An arginine on a strand of the target, an HMA domain-containing protein from Planococcaceae, lies where the heavy and light chains of an antibody Fv both reach it. Around it are other strand residues and a neighboring helix rich in charged side chains.

Target sequence: MRKMTIFVTEAKSQRPIRELEDLLLKEPGVERALVNVADGEVKLELDETEIKESQIIRLIKEAGFHVE

Starting Fv: VH: QVQLVQSGAEVKKPGASVKVSCKASGYDFDFDRLNWMRQAPGQGLEWMGWILPRIDKTKYADKFQGRVTFTLDTSISTAYMELSRLRSDDTAVYYCAREISYILAFGYWGQGTLVTVSS VL: DVVMTQSPLSLPVTLGQPASISCRSSQSRDPNDDFGGVHWYLQKPGQSPQLLIYKDSNRFSGVPDRFSGSGSGTDFTLKISRVEAEDVGVYYCMQYSHGRATFGQGTKLEIK

The two are predicted to dock like this:
């Protein structure tokens, strides 16, 4: 398992956080997602054999979120 | 108050299936993983897998892959565990437990359901 | 494949004395990993398991302060500073790894 931390601008209230969590958790290889509402910190636990960090970044951006 | 109430004890013959229910109350059923464990008489706890109700995502322990299925009825905040092709060594108490997302541990457990498989 | 190995498997203790239970994981735990941790459960006779300690050292709600947890890497310990009669039962450590939970074999604590 690989750990990944990113900051997502929109992840500061309940609806964007739930949308982001659902998006990420539905992907094969994403085991866990924890979002800190205070600063938009997103911590991920990934299976590197199923998904790369770059694919996560692309997925988030293609869904319309902004990675800081 | 968080509660997990399971269905009653069952007696089954080898080759049959059993479906155990777990009705949740007192928390947001959709948000947290619900884990299933079992415990054979006089033995330790064995993890069977989890379901995340919000997205209907499951993970099964390798030992049970192909024999166990987790399902939901979200309208009544109830999860189900079905174990097929039962054998005598499936005799155990089966538990559901809420995994509290911010602590990642099983904070609340059902009362257990005894499933007896005998010829 | 994570394996959790408890010792001892049987622990007779005199009332009022301390008790210590060890748990060794086959995989090293990073203490800064927010997704992991070693958790401890007590199953009293005839009851469902109950959570005592989560993420190595945090007491769950309602758990007496005579229970404490510690450890890092592969070695984890549950301590009871003064054993009481109500502490009788089987103690399990548990760790998540790769989205899978693994329990130790259990430690049966008895009053001698």

All complexes here are computer models, and the outcomes drawn from them are predictions, not measurements. Residues are numbered sequentially along each chain, not by an antibody scheme.

That arginine, target Arg32, starts out paired with heavy Glu99 and flanked by heavy Arg33, heavy Leu104 and light Phe35. Each mutant is made from the best design so far, called the parent, and compared with it.

## Mutant 1

Heavy Arg54 in CDR-H2 forms salt bridges with target Glu21 and Asp22, while heavy Ser101 in CDR-H3 grazes target Arg32 and Leu34. What follows from changing Arg54 to Tyr and Ser101 to Asn?

Result: Predicted affinity falls, and the parent stays. The mutant has no reliably modeled placement on the target. Losing the salt bridges may contribute, but the substitutions cannot be judged separately.

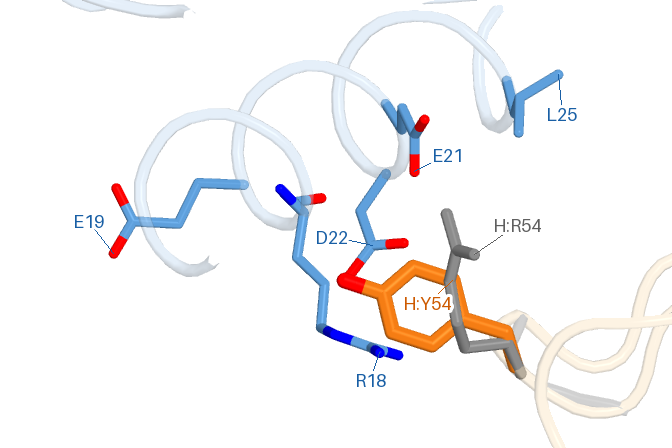
Heavy Arg54 to Tyr, overlaid on the parent's pose, with the old side chain gray, the new one orange, and target residues including Glu21 and Asp22 blue. These views use one predicted model apiece and draw its polar contacts as dashes; only those that persist from model to model count as bonds in the text.

## Mutant 2

In CDR-L1, light Asp33 pairs with target Lys3 near target Glu45. Light Phe35 rests against target Lys3, Arg32, Leu34, Lys43, Leu44 and Glu45. How does the design respond to Asp33 to Glu with Phe35 to Tyr?

Result: It is predicted to bind more weakly and is set aside. Its pose is too uncertain to read. Both substitutions add size, so crowding by either is a possible cause.

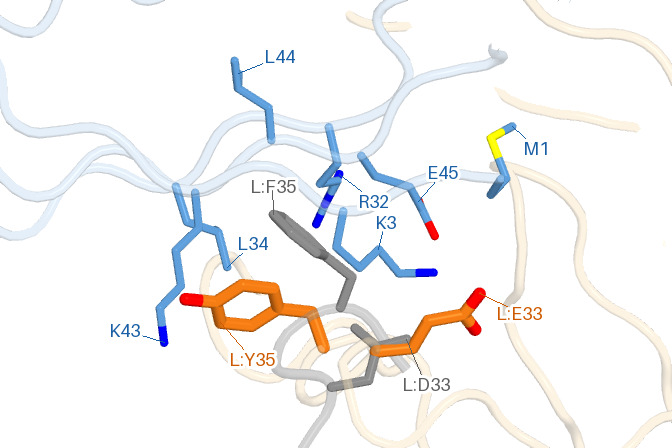
Light Asp33 to Glu and Phe35 to Tyr, overlaid on the parent's pose near target Lys3, Arg32, Leu34 and Glu45.

## Mutant 3

Heavy Ser101 makes only glancing contact with target Arg32 and Leu34. What does Ser101 to Lys do?

Result: The mutant comes out ahead in the prediction and becomes the parent. Lys101 forms a salt bridge with target Glu21 and lies against target Leu34. Next door, heavy Tyr102 now touches Leu34 and hydrogen-bonds to the backbone of target Val35. Lysine probably supplies the reach and positive charge needed to engage the acidic helix.

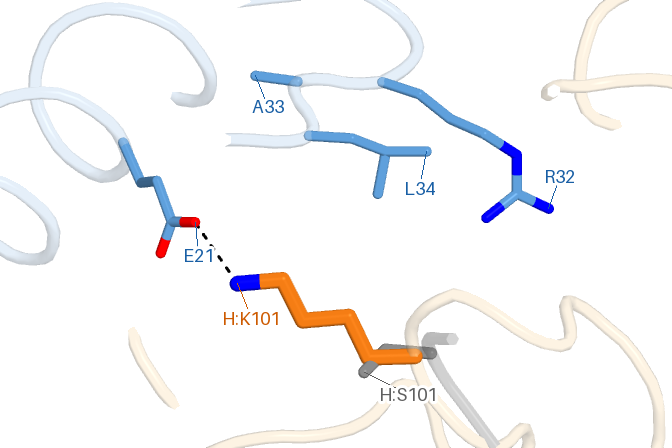
Heavy Ser101 to Lys, with target Glu21, Arg32 and Leu34.

## Mutant 4

Light Phe35 sits among the target's strand residues, including Arg32, Leu34 and Lys43. What is the effect of Phe35 to Trp?

Result: Predicted affinity falls sharply, so phenylalanine stays. No dependable pose emerges, but a reasonable inference is that the larger indole ring does not fit the space that phenylalanine fills.

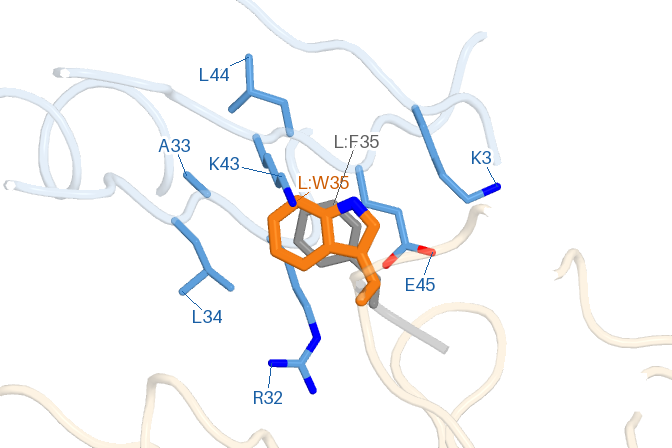
Light Phe35 to Trp, with target Lys3, Arg32, Leu34, Lys43 and Glu45.

## Mutant 5

Heavy Tyr102 in CDR-H3 touches target Leu34 and hydrogen-bonds to the backbone of target Val35. How does Tyr102 to Val fare?

Result: It comes out behind in the prediction and is dropped. Val102 makes no lasting contact, and heavy Ile55 loses touch with target Asp22. The lost contacts may matter, or valine's branched shape may suit this loop poorly.

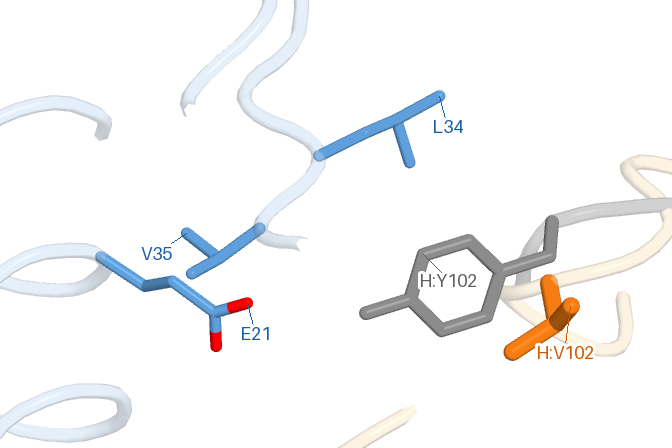
Heavy Tyr102 to Val, with target Glu21, Leu34 and Val35.

## Mutant 6

Heavy Arg54 pairs with target Glu21 and Asp22 and also lies against target Arg18. Heavy Ile55 touches target Asp22, Leu25 and Lys26. What happens with Arg54 to Gln and Ile55 to Val?

Result: This mutant is predicted to bind more tightly, and both substitutions carry forward. Gln54 hydrogen-bonds to Glu21 and Asp22 and rests against Arg18, while Val55 still touches Leu25 and Lys26. New hydrogen bonds join heavy Lys57 to the backbone of target Glu27, and light Tyr96 to target Arg32. A neutral amide may satisfy the acids without repelling Arg18, although neither substitution can be credited alone.

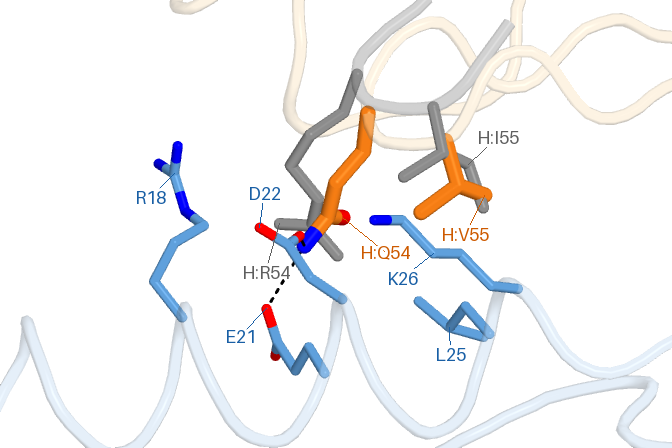
Heavy Arg54 to Gln and Ile55 to Val, with target Arg18, Glu21, Asp22, Leu25 and Lys26.

## Mutant 7

In the current parent, heavy Tyr102 leans on target Leu34. What comes of Tyr102 to Asn?

Result: Predicted affinity is about level, and the parent is kept. Asn102 has no persistent target contact, so the ring's contact appears dispensable here. Valine's earlier setback may therefore reflect its shape or its different parent.

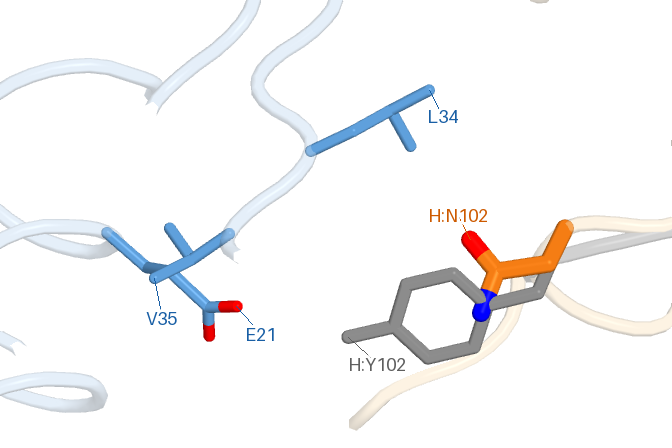
Heavy Tyr102 to Asn, with target Glu21, Leu34 and Val35.

## Mutant 8

Heavy Arg33 in CDR-H1 forms a salt bridge with target Glu31 and hydrogen-bonds to its backbone, while lying against the like-charged target Arg32. What does Arg33 to Val do?

Result: Weaker binding is predicted, and arginine stays. Val33 only brushes Arg32, and heavy Leu104 loses its contact with that residue. Light Asp33 now sits near the like-charged target Glu45. Heavy Tyr102 gains contact with target Val35 and light Phe35 with target Ala33, but these apparently cannot replace the hold on Glu31.

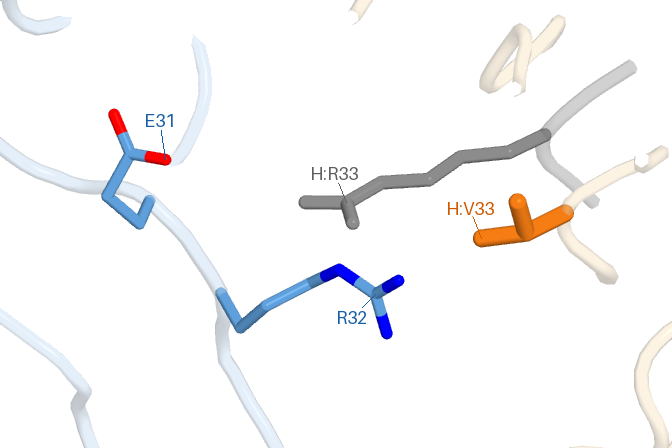
Heavy Arg33 to Val, with target Glu31 and Arg32.

## Mutant 9

Heavy Phe31 in CDR-H1 skims target Arg18 and Glu21. How does Phe31 to Thr compare?

Result: Predicted affinity rises, making this the new parent. Thr31 has no consistent contact with the target, so contacts do not explain the gain. A small polar group may simply sit more easily beside the charged helix.

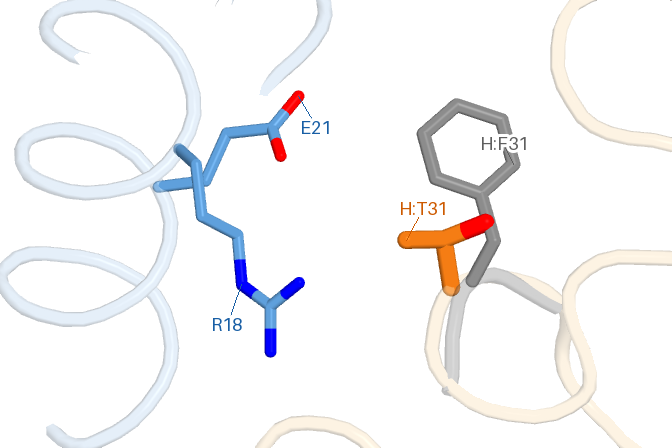
Heavy Phe31 to Thr, with target Arg18 and Glu21.

## Mutant 10

Light Asp33 forms a salt bridge with target Lys3, and light His98 in CDR-L3 touches target Met1. What follows from Asp33 to Met with His98 to Asp?

Result: The prediction is roughly a tie, and neither substitution is kept. Met33 lets go of Lys3, while Asp98 still touches Met1. The salt bridge seems to add little, unless the substitutions offset each other.

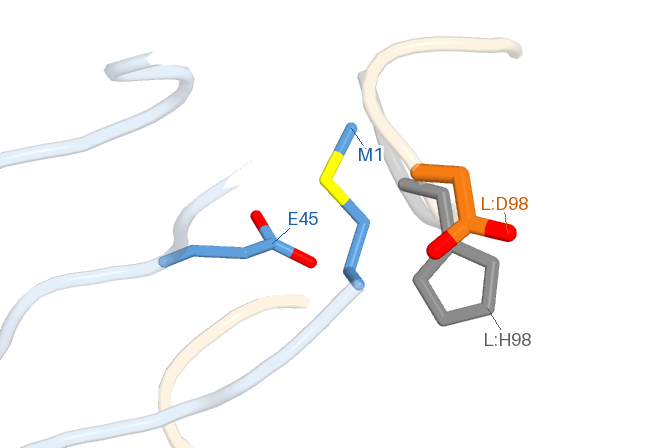
Light His98 to Asp, with target Met1 and Glu45.

## Mutant 11

Heavy Lys101 pairs with target Glu21. What is the effect of Lys101 to Glu?

Result: The mutant comes out behind in the prediction, so lysine remains. Glu101 puts a negative charge beside Glu21, replacing attraction with likely repulsion. Together with the gain from Ser101 to Lys, this suggests that positive charge matters here, beyond length alone.

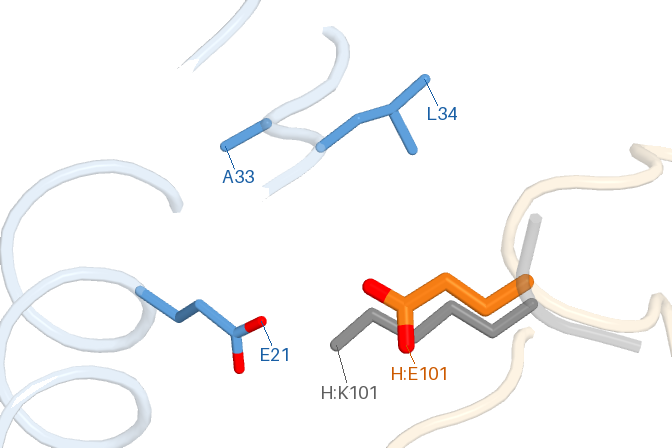
Heavy Lys101 to Glu, with target Glu21, Ala33 and Leu34.

## Mutant 12

Heavy Arg33 holds the side chain and backbone of target Glu31, and heavy Glu99 in CDR-H3 pairs with target Arg32. What happens with Arg33 to Tyr and Glu99 to Gln?

Result: The design is predicted to bind far more weakly and is discarded. Tyr33 keeps the backbone hydrogen bond and touches Arg32, Gln99 hydrogen-bonds to Arg32, and heavy Leu52 meets target Leu25. Neither new residue can form a salt bridge, which probably explains the loss, though the share of each is unknown.

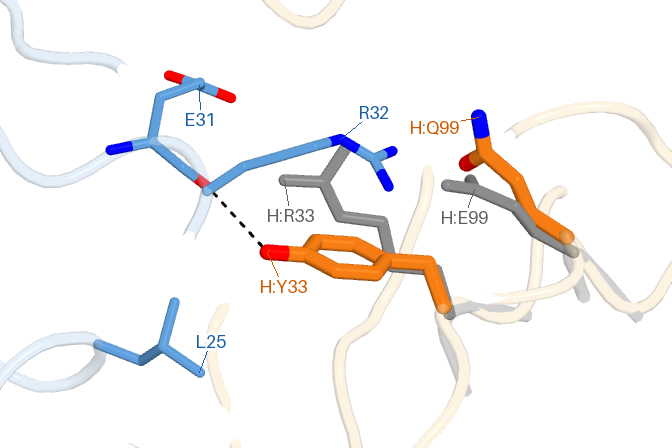
Heavy Arg33 to Tyr and Glu99 to Gln, with target Leu25, Glu31 and Arg32.

## Mutant 13

Heavy Leu104 in CDR-H3 rests on target Arg32, while light Asp56 in CDR-L2 has no regular contact with the target. How does Leu104 to Trp with Asp56 to Ala fare?

Result: Tighter binding is predicted, and both substitutions enter the parent. Trp104 spans target Arg32 and Leu34, while Ala56 stays out of contact. The backbone of light Phe35 gains a hydrogen bond to Arg32, as does light His98 to target Glu45. Heavy Arg33 no longer presses on Arg32, and heavy Tyr102 loses a hydrogen bond to the backbone of target Val35. A broad ring covering arginine and leucine is a plausible cause, but Ala56 may also contribute.

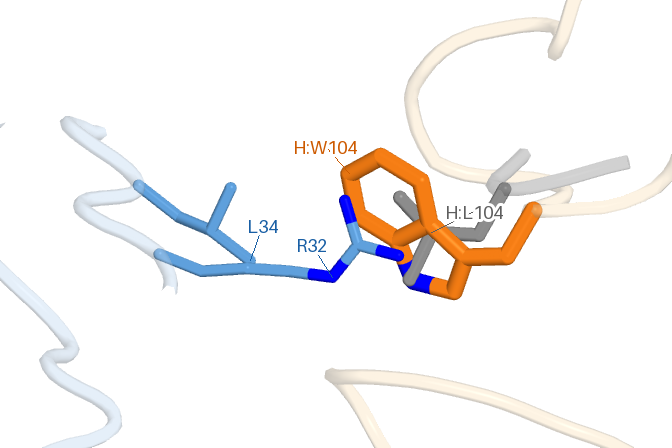
Heavy Leu104 to Trp, with target Arg32 and Leu34.

## Mutant 14

Heavy Gln54 touches target Arg18 and hydrogen-bonds to target Glu21 and Asp22. What does Gln54 to Asp do?

Result: Predicted affinity falls steeply, and glutamine is retained. Asp54 gains a salt bridge with Arg18 but gives up the hydrogen bonds and sits close to Asp22. This patch carries both charges, so a side chain of either sign probably meets some repulsion.

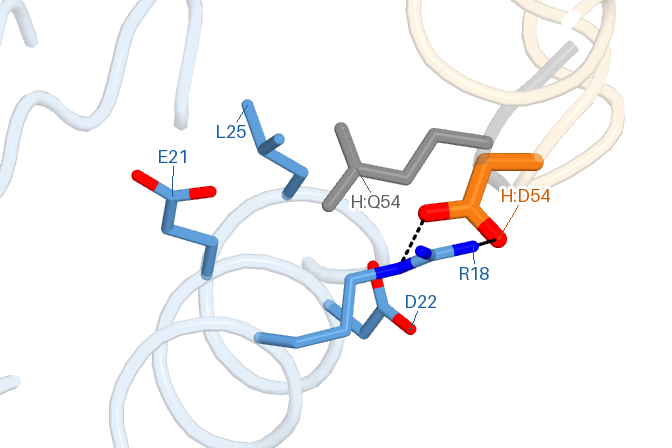
Heavy Gln54 to Asp, with target Arg18, Glu21 and Asp22.

## Mutant 15

Heavy Arg33 still engages the side chain and backbone of target Glu31, close to target Arg32. What comes of Arg33 to Trp?

Result: It comes out far behind in the prediction, and the parent stands. Trp33 touches target Leu25 and Arg32, while heavy Leu52 reaches Leu25 and heavy Lys101 reaches target Leu34. However, this position's bonds to Glu31 vanish, light Phe35 loses its hydrogen bond to Arg32, and light Asp33 nears target Glu45. Every replacement tried for Arg33 loses its salt bridge, the likely common cost.

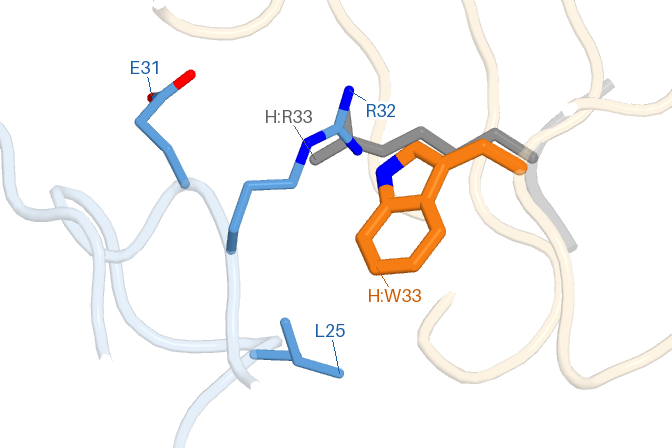
Heavy Arg33 to Trp, with target Leu25, Glu31 and Arg32.

## The resulting design

Mutant 13 is the best overall and is predicted to bind far more tightly than the start. It carries heavy Phe31 to Thr, Arg54 to Gln, Ile55 to Val, Ser101 to Lys and Leu104 to Trp, plus light Asp56 to Ala.

Final Fv: VH: QVQLVQSGAEVKKPGASVKVSCKASGYDFDTDRLNWMRQAPGQGLEWMGWILPQVDKTKYADKFQGRVTFTLDTSISTAYMELSRLRSDDTAVYYCAREIKYIWAFGYWGQGTLVTVSS VL: DVVMTQSPLSLPVTLGQPASISCRSSQSRDPNDDFGGVHWYLQKPGQSPQLLIYKASNRFSGVPDRFSGSGSGTDFTLKISRVEAEDVGVYYCMQYSHGRATFGQGTKLEIK

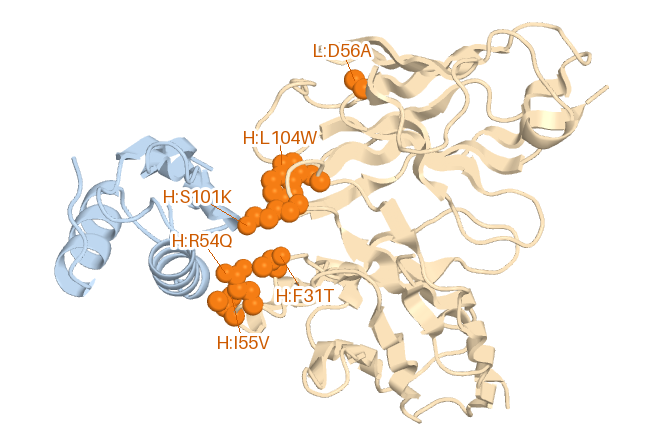
The whole final complex, with the target pale blue, the binder pale orange, and side chains that differ from the start as orange spheres.

## What this target wants

Along the strands, the predictions favor matched charges: heavy Arg33 against target Glu31 and, though tested only in combination, heavy Glu99 against target Arg32. They also favor aromatic cover over target Arg32 and Leu34, from light Phe35 and probably heavy Trp104.

At the helix, they favor a long positive side chain at heavy 101 for target Glu21. They lean toward a neutral amide at heavy 54, among target Arg18, Glu21 and Asp22, with a compact hydrophobic neighbor at heavy 55, and prefer threonine to phenylalanine at heavy 31. Heavy Asp30, Lys57 and Lys59 and light Asp34 add polar contacts in the model but are untested.

The predictions argue against acids at heavy 54 or 101, valine at heavy 102, a larger ring at light 35, and trading heavy Arg33 for a hydrophobic or aromatic side chain.